Engineer: The target is peptidyl-prolyl cis-trans isomerase C: MGKKTSNKGKVRASHILVEKHSQALDLIRRIQEGEDFGALAREHSSCSSAKKGGDLGFFTRGQMVKEFERAAYGLSVGAITTDPVKTQFGYHVIKRTG

The starting nanobody, numbered sequentially like the target, is: EVQLVESGGGLVQPGGSLRLSCAASGFTDRLYISGWFRQAPGQEREFVALIFIPDGSTDYEDSAKGRFTISRDNAKNTVYLQMNSLKPEDTGVYFCAASTGIYIASEEYSYWGQGTQVTVSS

Co-folded model of the target and the binder:
């Protein structure tokens, strides 16, 4: 399923939300070593999206807090954030999926 | 059985104060955002204030800044809106809203109370 015109300006991302910077760093390392992002989200994320492997679906600008939006829009599809992203919610590991 | 229950509305003269409460119960997921919206007759529901539950930071619509304060009692799972210097323009039904996700747009709040009436008139 390639790019569609209905997805212009949208990003699809998954995330893992944790309370501590060190927890997010450890998760980034584990994902880089080949552990499954979705499985780690289900196990460790405190967000309700954990039940969907961290998937947030598609969103546009204005729907997320600024720090999350900037990080997600700055990723290539398939990439994860290599440094934890701090927001009002805690620390995020973000993977762009669309 | 998720519930948000508002209380504290009423009739008050201009310049007066009211404190609204929103008690949350029945959530199995962690709450991340709670907020207040208001709706005057014939108008769309509008944002008033929100609180980010993990770090306690807040945001307000412009006319509420300096007059309203949103706060949270962690022990009671209750969010408050202290409304001071009330004006007739503040009249409306005040709704509590909450989210277990991280979306901040008003259409993304999944849980809403039934509302409490605030009337500001002389």
């Amino acid at each position: 399923m390639g790019k569609k015109t209905s997805n212009k300006g949208k990003v699809r991302a998954s995330h893992i939300l944790v309370e501590k910077h060190s927890q997010a760093l450890d998760l980034i390392r584990r994902i880089q070593e080949g552990e499954d992002f979705g499985a780690l989200a289900r196990e460790h994320s405190s967000c309700s999206s954990a039940k969907k492997g961290g998937d947030l679906g598609f969103f546009t600008r204005g729907q997320m807090v600024k720090e999350f939006e900037r990080a997600a829009y700055g990723l290539s599809v398939g990439a994860i954030t290599t440094d934890p992203v701090k927001t009002q919610f805690g620390y995020h590991v973000i993977k762009r999926t669309g | 059985e998720v519930q948000l229950v508002e209380s504290g509305g009423g009739l008050v003269q201009p310049g007066g104060s009211l404190r609204l409460s929103c008690a949350a119960s029945g959530f199995t997921d962690r709450l991340y955002i709670s907020g207040w919206f208001r709706q005057a007759p014939g108008q769309e529901r509008e944002f008033v204030a929100l609180i980010f539950i993990p770090d306690g930071s807040t945001d307000y619509e412009d006319s509420a800044k300096g007059r309203f304060t949103i706060s949270r009692d962690n022990a009671k799972n209750t969010v408050y809106l202290q409304m001071n210097s009330l004006k007739p323009e503040d009249t409306g039904v005040y709704f509590c809203a909450a989210s277990t996700g991280i979306y901040i747009a008003s259409e993304e709040y999944s849980y809403w109370g039934q509302g409490t009436q605030v009337t500001v008139s002389s």

Analyst: All structures and effects on binding discussed here are computed, not measured.

Engineer: The first design changes the binder's Ile104 to Arg, in CDR3. What happens?

Analyst: Ile104 lies against the target's Met64 and Val65 and shares a backbone hydrogen bond with its Gln63. The substitution ranks far worse, and no reliable pose emerges. A long, charged side chain probably suits this nonpolar patch poorly. The starting design remains the incumbent, the best so far, on which each new design is built.

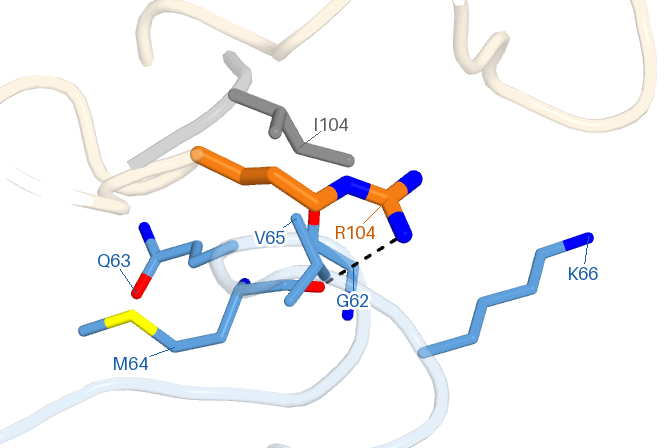
Ile104 to Arg, with the old side chain gray, the new one orange, and target residues Gly62 through Lys66 blue. Each close-up shows one of several predicted models, with close polar atoms joined by dashes; only those that persist from model to model count as bonds in the text.

Engineer: What about Thr100 to Glu together with Tyr103 to Asn, both in CDR3?

Analyst: The Thr100 backbone hydrogen-bonds to target Ser48, while Tyr103 contacts target Leu56 and Met64 and bonds to the Leu56 backbone. Predicted affinity rises sharply, making this the incumbent. Glu100 only grazes Ser48, and Asn103 sits against target Gln63 and Met64. Elsewhere in the binder, Glu107 gains a hydrogen bond to Gln63, Arg30 loses its salt bridge to target Glu19, and Ile104 leaves Met64 and Val65. A smaller residue at 103 may let the loop settle differently, but this design cannot separate the two substitutions.

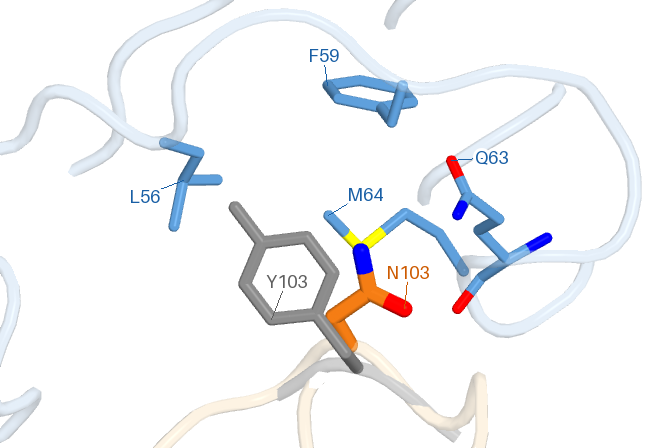
Tyr103 to Asn, with target Leu56, Phe59, Gln63 and Met64.

Engineer: How does Ile104 to Arg fare in this background?

Analyst: Ile104 now rests against target Gln63, keeping their backbone bond. The design ranks far worse and cannot be placed with confidence. Since the Met64 and Val65 contacts are already gone, arginine's own charge or length may be the problem.

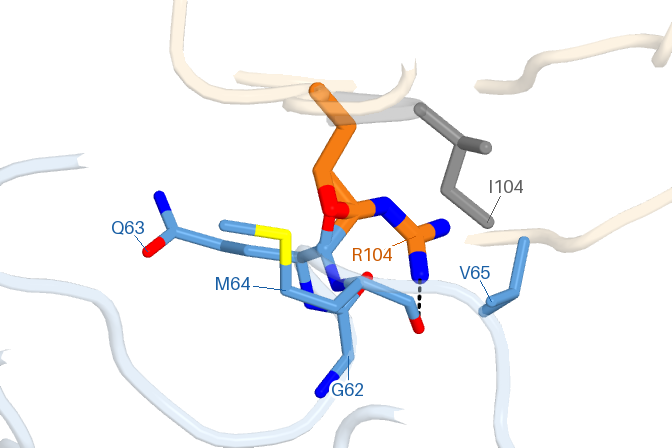
Ile104 to Arg, with target Gly62, Gln63, Met64 and Val65.

Engineer: And Pro54 to Ser in CDR2, with Ile102 to Leu in CDR3?

Analyst: Pro54 touches target Phe89, and Ile102 occupies a pocket formed by the target's His15, Leu56, Met64, Phe68 and Phe89. The pair is predicted to be strongly deleterious, leaving no dependable pose. Either substitution could disturb the fit around Phe89.

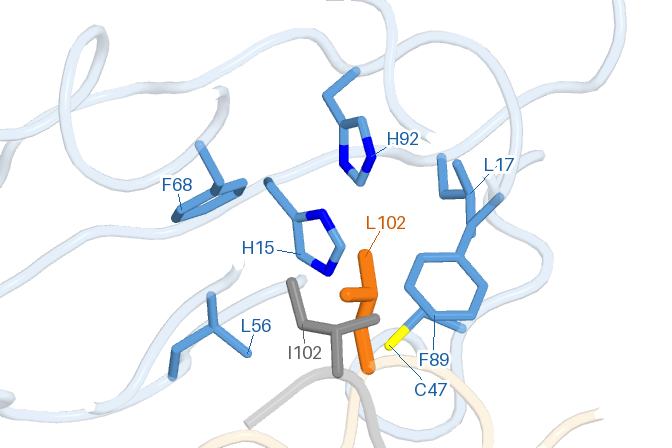
Ile102 to Leu, with target residues including His15, Leu56, Phe68 and Phe89.

Engineer: What comes of Ala105 to Ser plus Glu107 to Asn?

Analyst: Both CDR3 residues meet target Gln63, Ala105 by packing and Glu107 by a hydrogen bond. Predicted affinity falls steeply, and the pose becomes uncertain. The loop may lose support at Gln63, though neither substitution can be singled out.

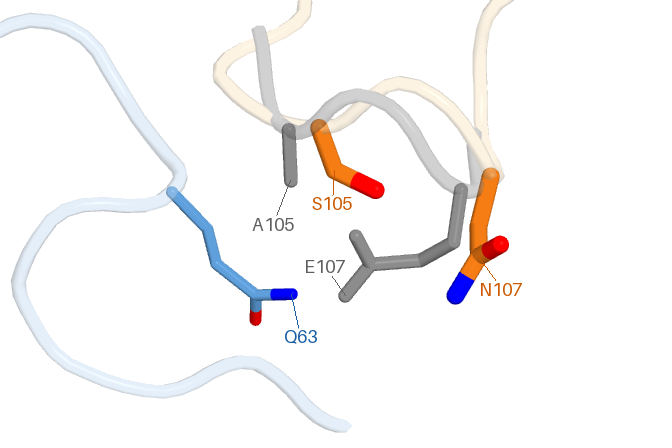
Ala105 to Ser and Glu107 to Asn, overlaid on the earlier pose beside target Gln63.

Engineer: What does Ile102 to Leu do alone?

Analyst: Ile102 sits in the target pocket between His15, Met64 and Phe89. Leucine ranks far worse, with no convincing pose, so this substitution is damaging even without Ser54. The two side chains are equal in size but branch at different carbons, which suggests that the pocket selects for shape.

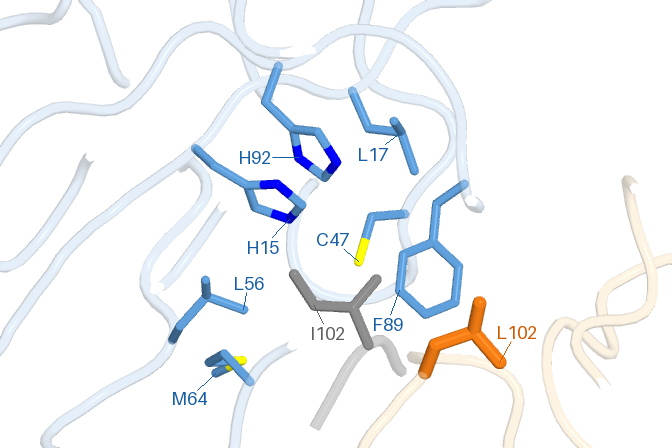
Ile102 to Leu, overlaid on the earlier pose among target residues including His15, Leu56, Met64 and Phe89.

Engineer: In CDR1, how about Tyr32 to His?

Analyst: Tyr32 contacts target Leu17, Ser46, Cys47 and Phe89, hydrogen-bonding to both the side chain and backbone of Ser46. The design ranks better and becomes the incumbent. His32 keeps only Cys47 and Phe89, so the contacts do not explain the gain. Perhaps tyrosine is too bulky here.

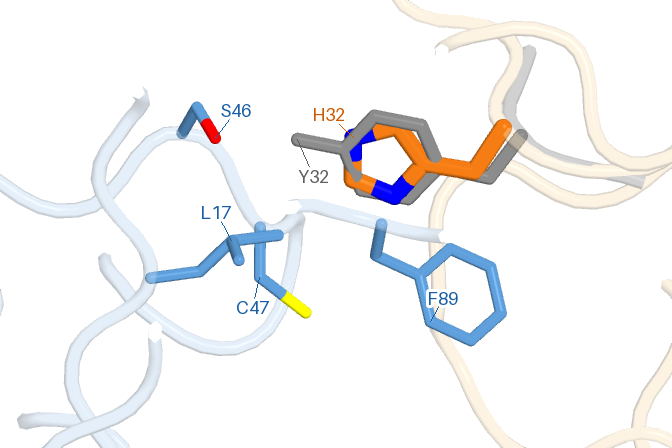
Tyr32 to His, with target Leu17, Ser46, Cys47 and Phe89.

Engineer: With His32 in place, what does Ile104 to Arg do?

Analyst: Here Ile104 makes only its backbone bond to target Gln63. Predicted affinity falls a long way. Arg104 keeps that bond and leans on Gln63, while the backbone bond to target Ser48 passes from binder Glu100 to Gly101. These modest changes hardly explain the loss, but arginine is costly in all three backgrounds.

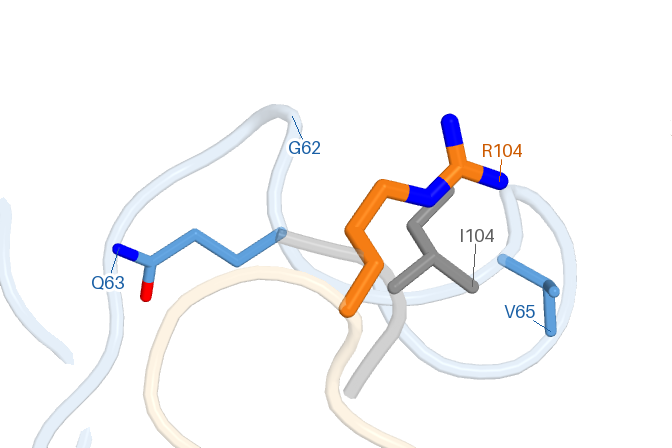
Ile104 to Arg, with target Gly62, Gln63 and Val65.

Engineer: And Ser110 to Asp, in CDR3?

Analyst: Ser110 has no lasting contact with the target. The substitution is predicted to be neutral, and the incumbent stays. Aspartate also finds no steady partner, which is probably why its charge matters little.

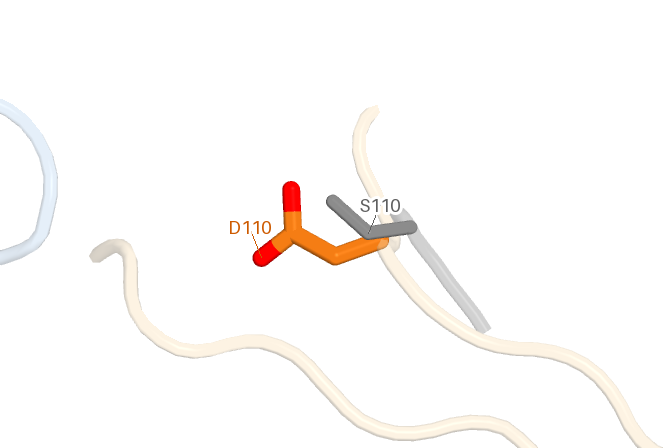
Ser110 to Asp, with no target residue near enough to draw.

Engineer: What about Phe52 to Ser, in CDR2?

Analyst: Phe52 lies against target Val65, Gln88 and Phe89. This design ranks far worse. Ser52 hydrogen-bonds to Gln88, but that apparently cannot replace the ring's nonpolar packing.

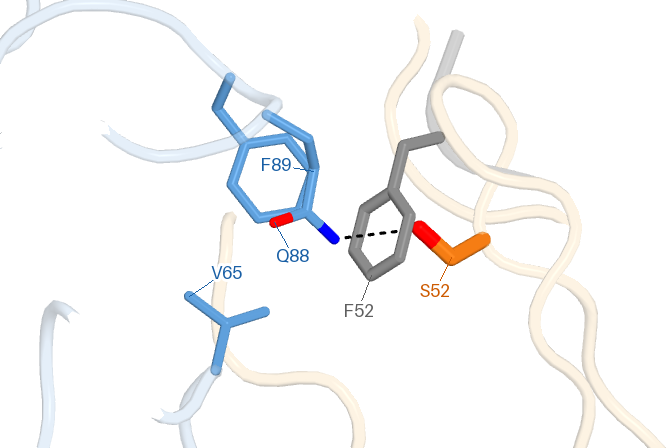
Phe52 to Ser, with target Val65, Gln88 and Phe89.

Engineer: How do Asp55 to Glu and Ile102 to His fare together?

Analyst: Asp55, in CDR2, touches target Gln88, and Ile102 fills its pocket, now also reaching target His92. The pair is predicted to be highly deleterious, and no trustworthy pose results. A polar ring in that pocket is a plausible cause, although Glu55 may contribute.

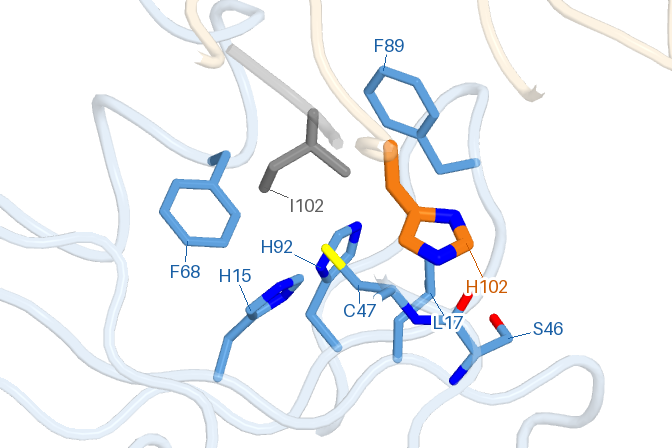
Ile102 to His, overlaid on the earlier pose among target residues including His15, Phe68, Phe89 and His92.

Engineer: And Asp55 to Tyr with Asn103 to Gln?

Analyst: Asp55 meets target Gln88, and Asn103 meets target Gln63 and Met64. Predicted affinity falls sharply. Tyr55 still touches Gln88, but Gln103 retains only Met64. The binder's Ile104 regains Met64, while its Pro54 loses target Phe89. Added bulk at either site may nudge the loops out of place.

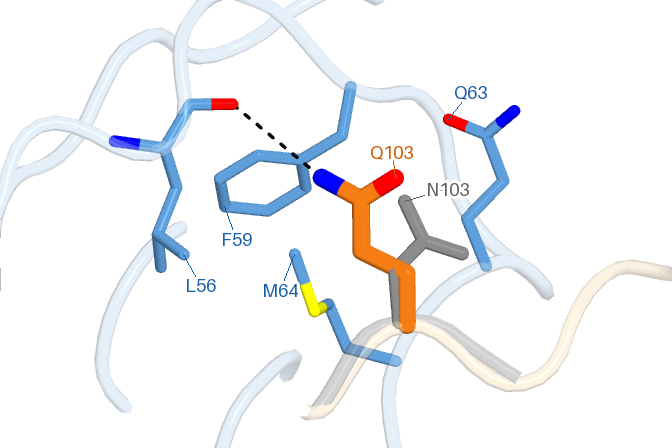
Asn103 to Gln, with target Leu56, Phe59, Gln63 and Met64.

Engineer: What follows from Ile102 to Val with Ile104 to Leu?

Analyst: Ile102 spans the pocket, and Ile104 bonds to the target's Gln63 backbone. The design ranks far worse. The pose shifts, with Val102 reaching only target Phe89 and Leu104 lying against Gln63 and Val65. Binder Pro54 loses Phe89, and Glu100 loses its backbone bond to target Ser48. Valine may be too short for the pocket, but its effect is not isolated.

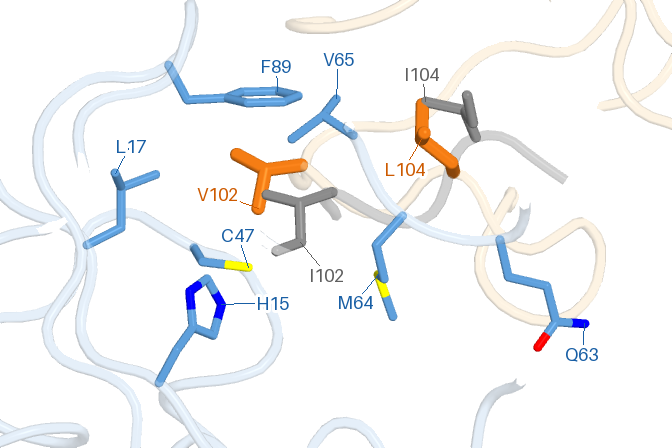
Ile102 to Val and Ile104 to Leu, with target residues including His15, Gln63, Val65 and Phe89.

Engineer: Back in CDR1, what about His32 to Leu?

Analyst: His32 touches target Cys47 and Phe89. The substitution is predicted to be beneficial and gives a new incumbent. Leu32 keeps both contacts and adds target Leu17, so a medium-sized nonpolar side chain seems to match this hydrophobic patch.

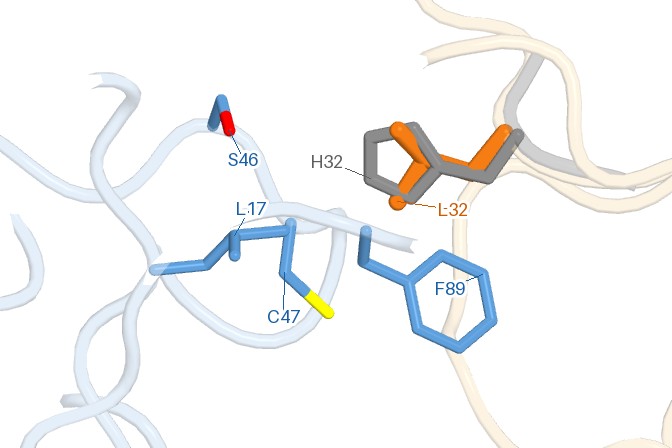
His32 to Leu, with target Leu17, Ser46, Cys47 and Phe89.

Engineer: And Ile102 to Asn?

Analyst: Ile102 contacts target His15, Leu56, Met64, Phe68, Phe89 and His92. Predicted affinity falls heavily, with no reliable placement of the binder. Burying an amide in this largely nonpolar pocket probably costs hydrogen bonds to water without replacing them.

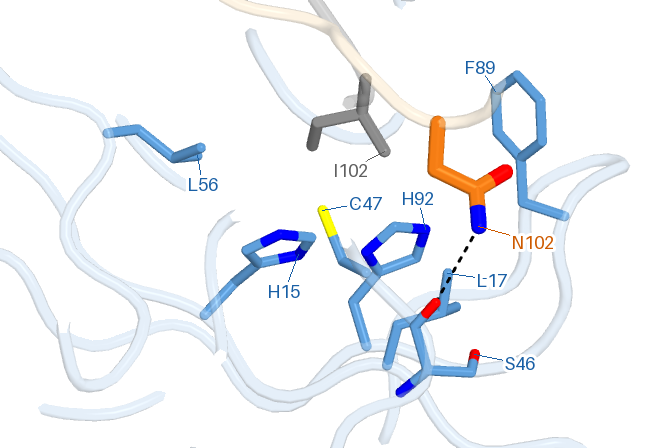
Ile102 to Asn, with target residues including His15, Leu56, Phe89 and His92.

Engineer: How does Asn103 to Ser compare?

Analyst: Asn103 rests on target Gln63 and Met64. Serine ranks about the same, so asparagine stays. Ser103 keeps Met64 and hydrogen-bonds to the Gln63 backbone, suggesting that either small polar residue can serve.

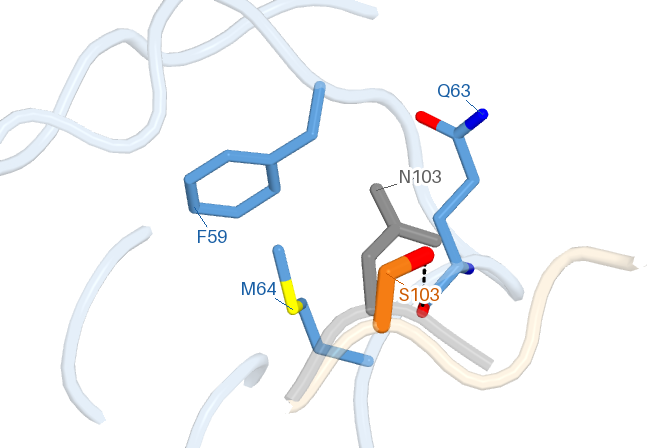
Asn103 to Ser, with target Phe59, Gln63 and Met64.

Engineer: What about Phe52 to Ile?

Analyst: Phe52 covers target Val65, Gln88 and Phe89. Predicted affinity is essentially unchanged, and the incumbent stands. Ile52 holds Gln88 and Phe89 but not Val65, while binder Leu32 loses target Leu17 and Ile102 loses target His92. Given the serine result, hydrophobic bulk appears to matter more than aromaticity.

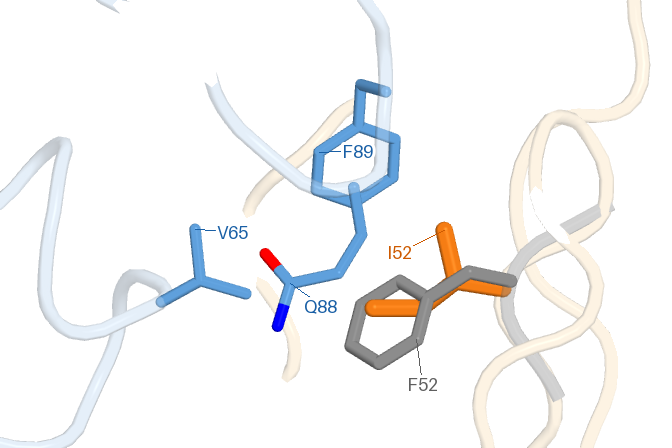
Phe52 to Ile, with target Val65, Gln88 and Phe89.

Engineer: And Glu100 to Thr, restoring the starting residue?

Analyst: Glu100 hydrogen-bonds to target Ser48 through its backbone. The reversal is predicted to be neutral, so glutamate stays. Thr100 preserves the backbone bonding and adds a side-chain bond to Ser48. This points to Asn103 as the source of the earlier paired gain, although the background has since changed.

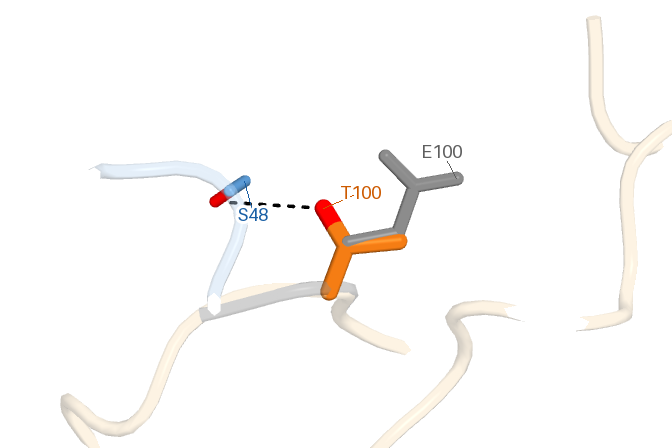
Glu100 to Thr, with target Ser48.

Engineer: Which design is best overall?

Analyst: The incumbent carrying Tyr32 to Leu, Thr100 to Glu and Tyr103 to Asn ranks far better than the start and has a confidently predicted interface: EVQLVESGGGLVQPGGSLRLSCAASGFTDRLLISGWFRQAPGQEREFVALIFIPDGSTDYEDSAKGRFTISRDNAKNTVYLQMNSLKPEDTGVYFCAASEGINIASEEYSYWGQGTQVTVSS

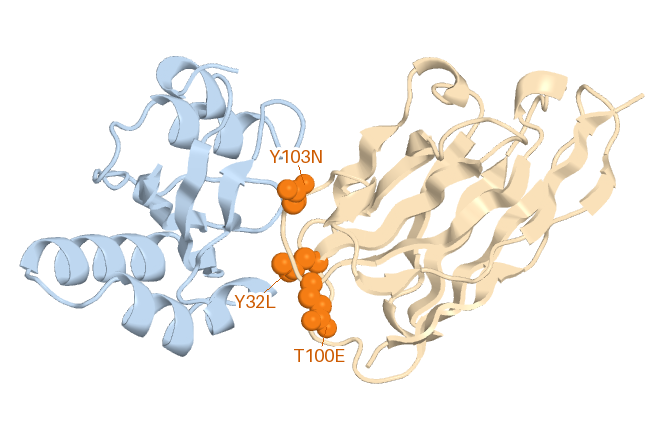
The final complex, with the target pale blue, the binder pale orange, and side chains that differ from the start as orange spheres.

Engineer: What does this target want from a binder?

Analyst: The predictions favor isoleucine at binder position 102, seated among the target's His15, Leu56, Met64, Phe68, Phe89 and His92. They also favor nonpolar packing around target Phe89, with leucine at binder position 32 and phenylalanine or isoleucine at 52, alongside Ile33 and Pro54. Position 103 suits a small polar residue, asparagine or serine, against target Gln63 and Met64. Positions 100 and 104 supply backbone bonds to target Ser48 and Gln63, with glutamate or threonine accepted at 100 and isoleucine the best of those tried at 104.

The predictions argue against changing the shape or polarity of Ile102, placing arginine at 104, or shrinking 52 to serine. On this surface, they tend to reward a close fit more than extra side-chain hydrogen bonds.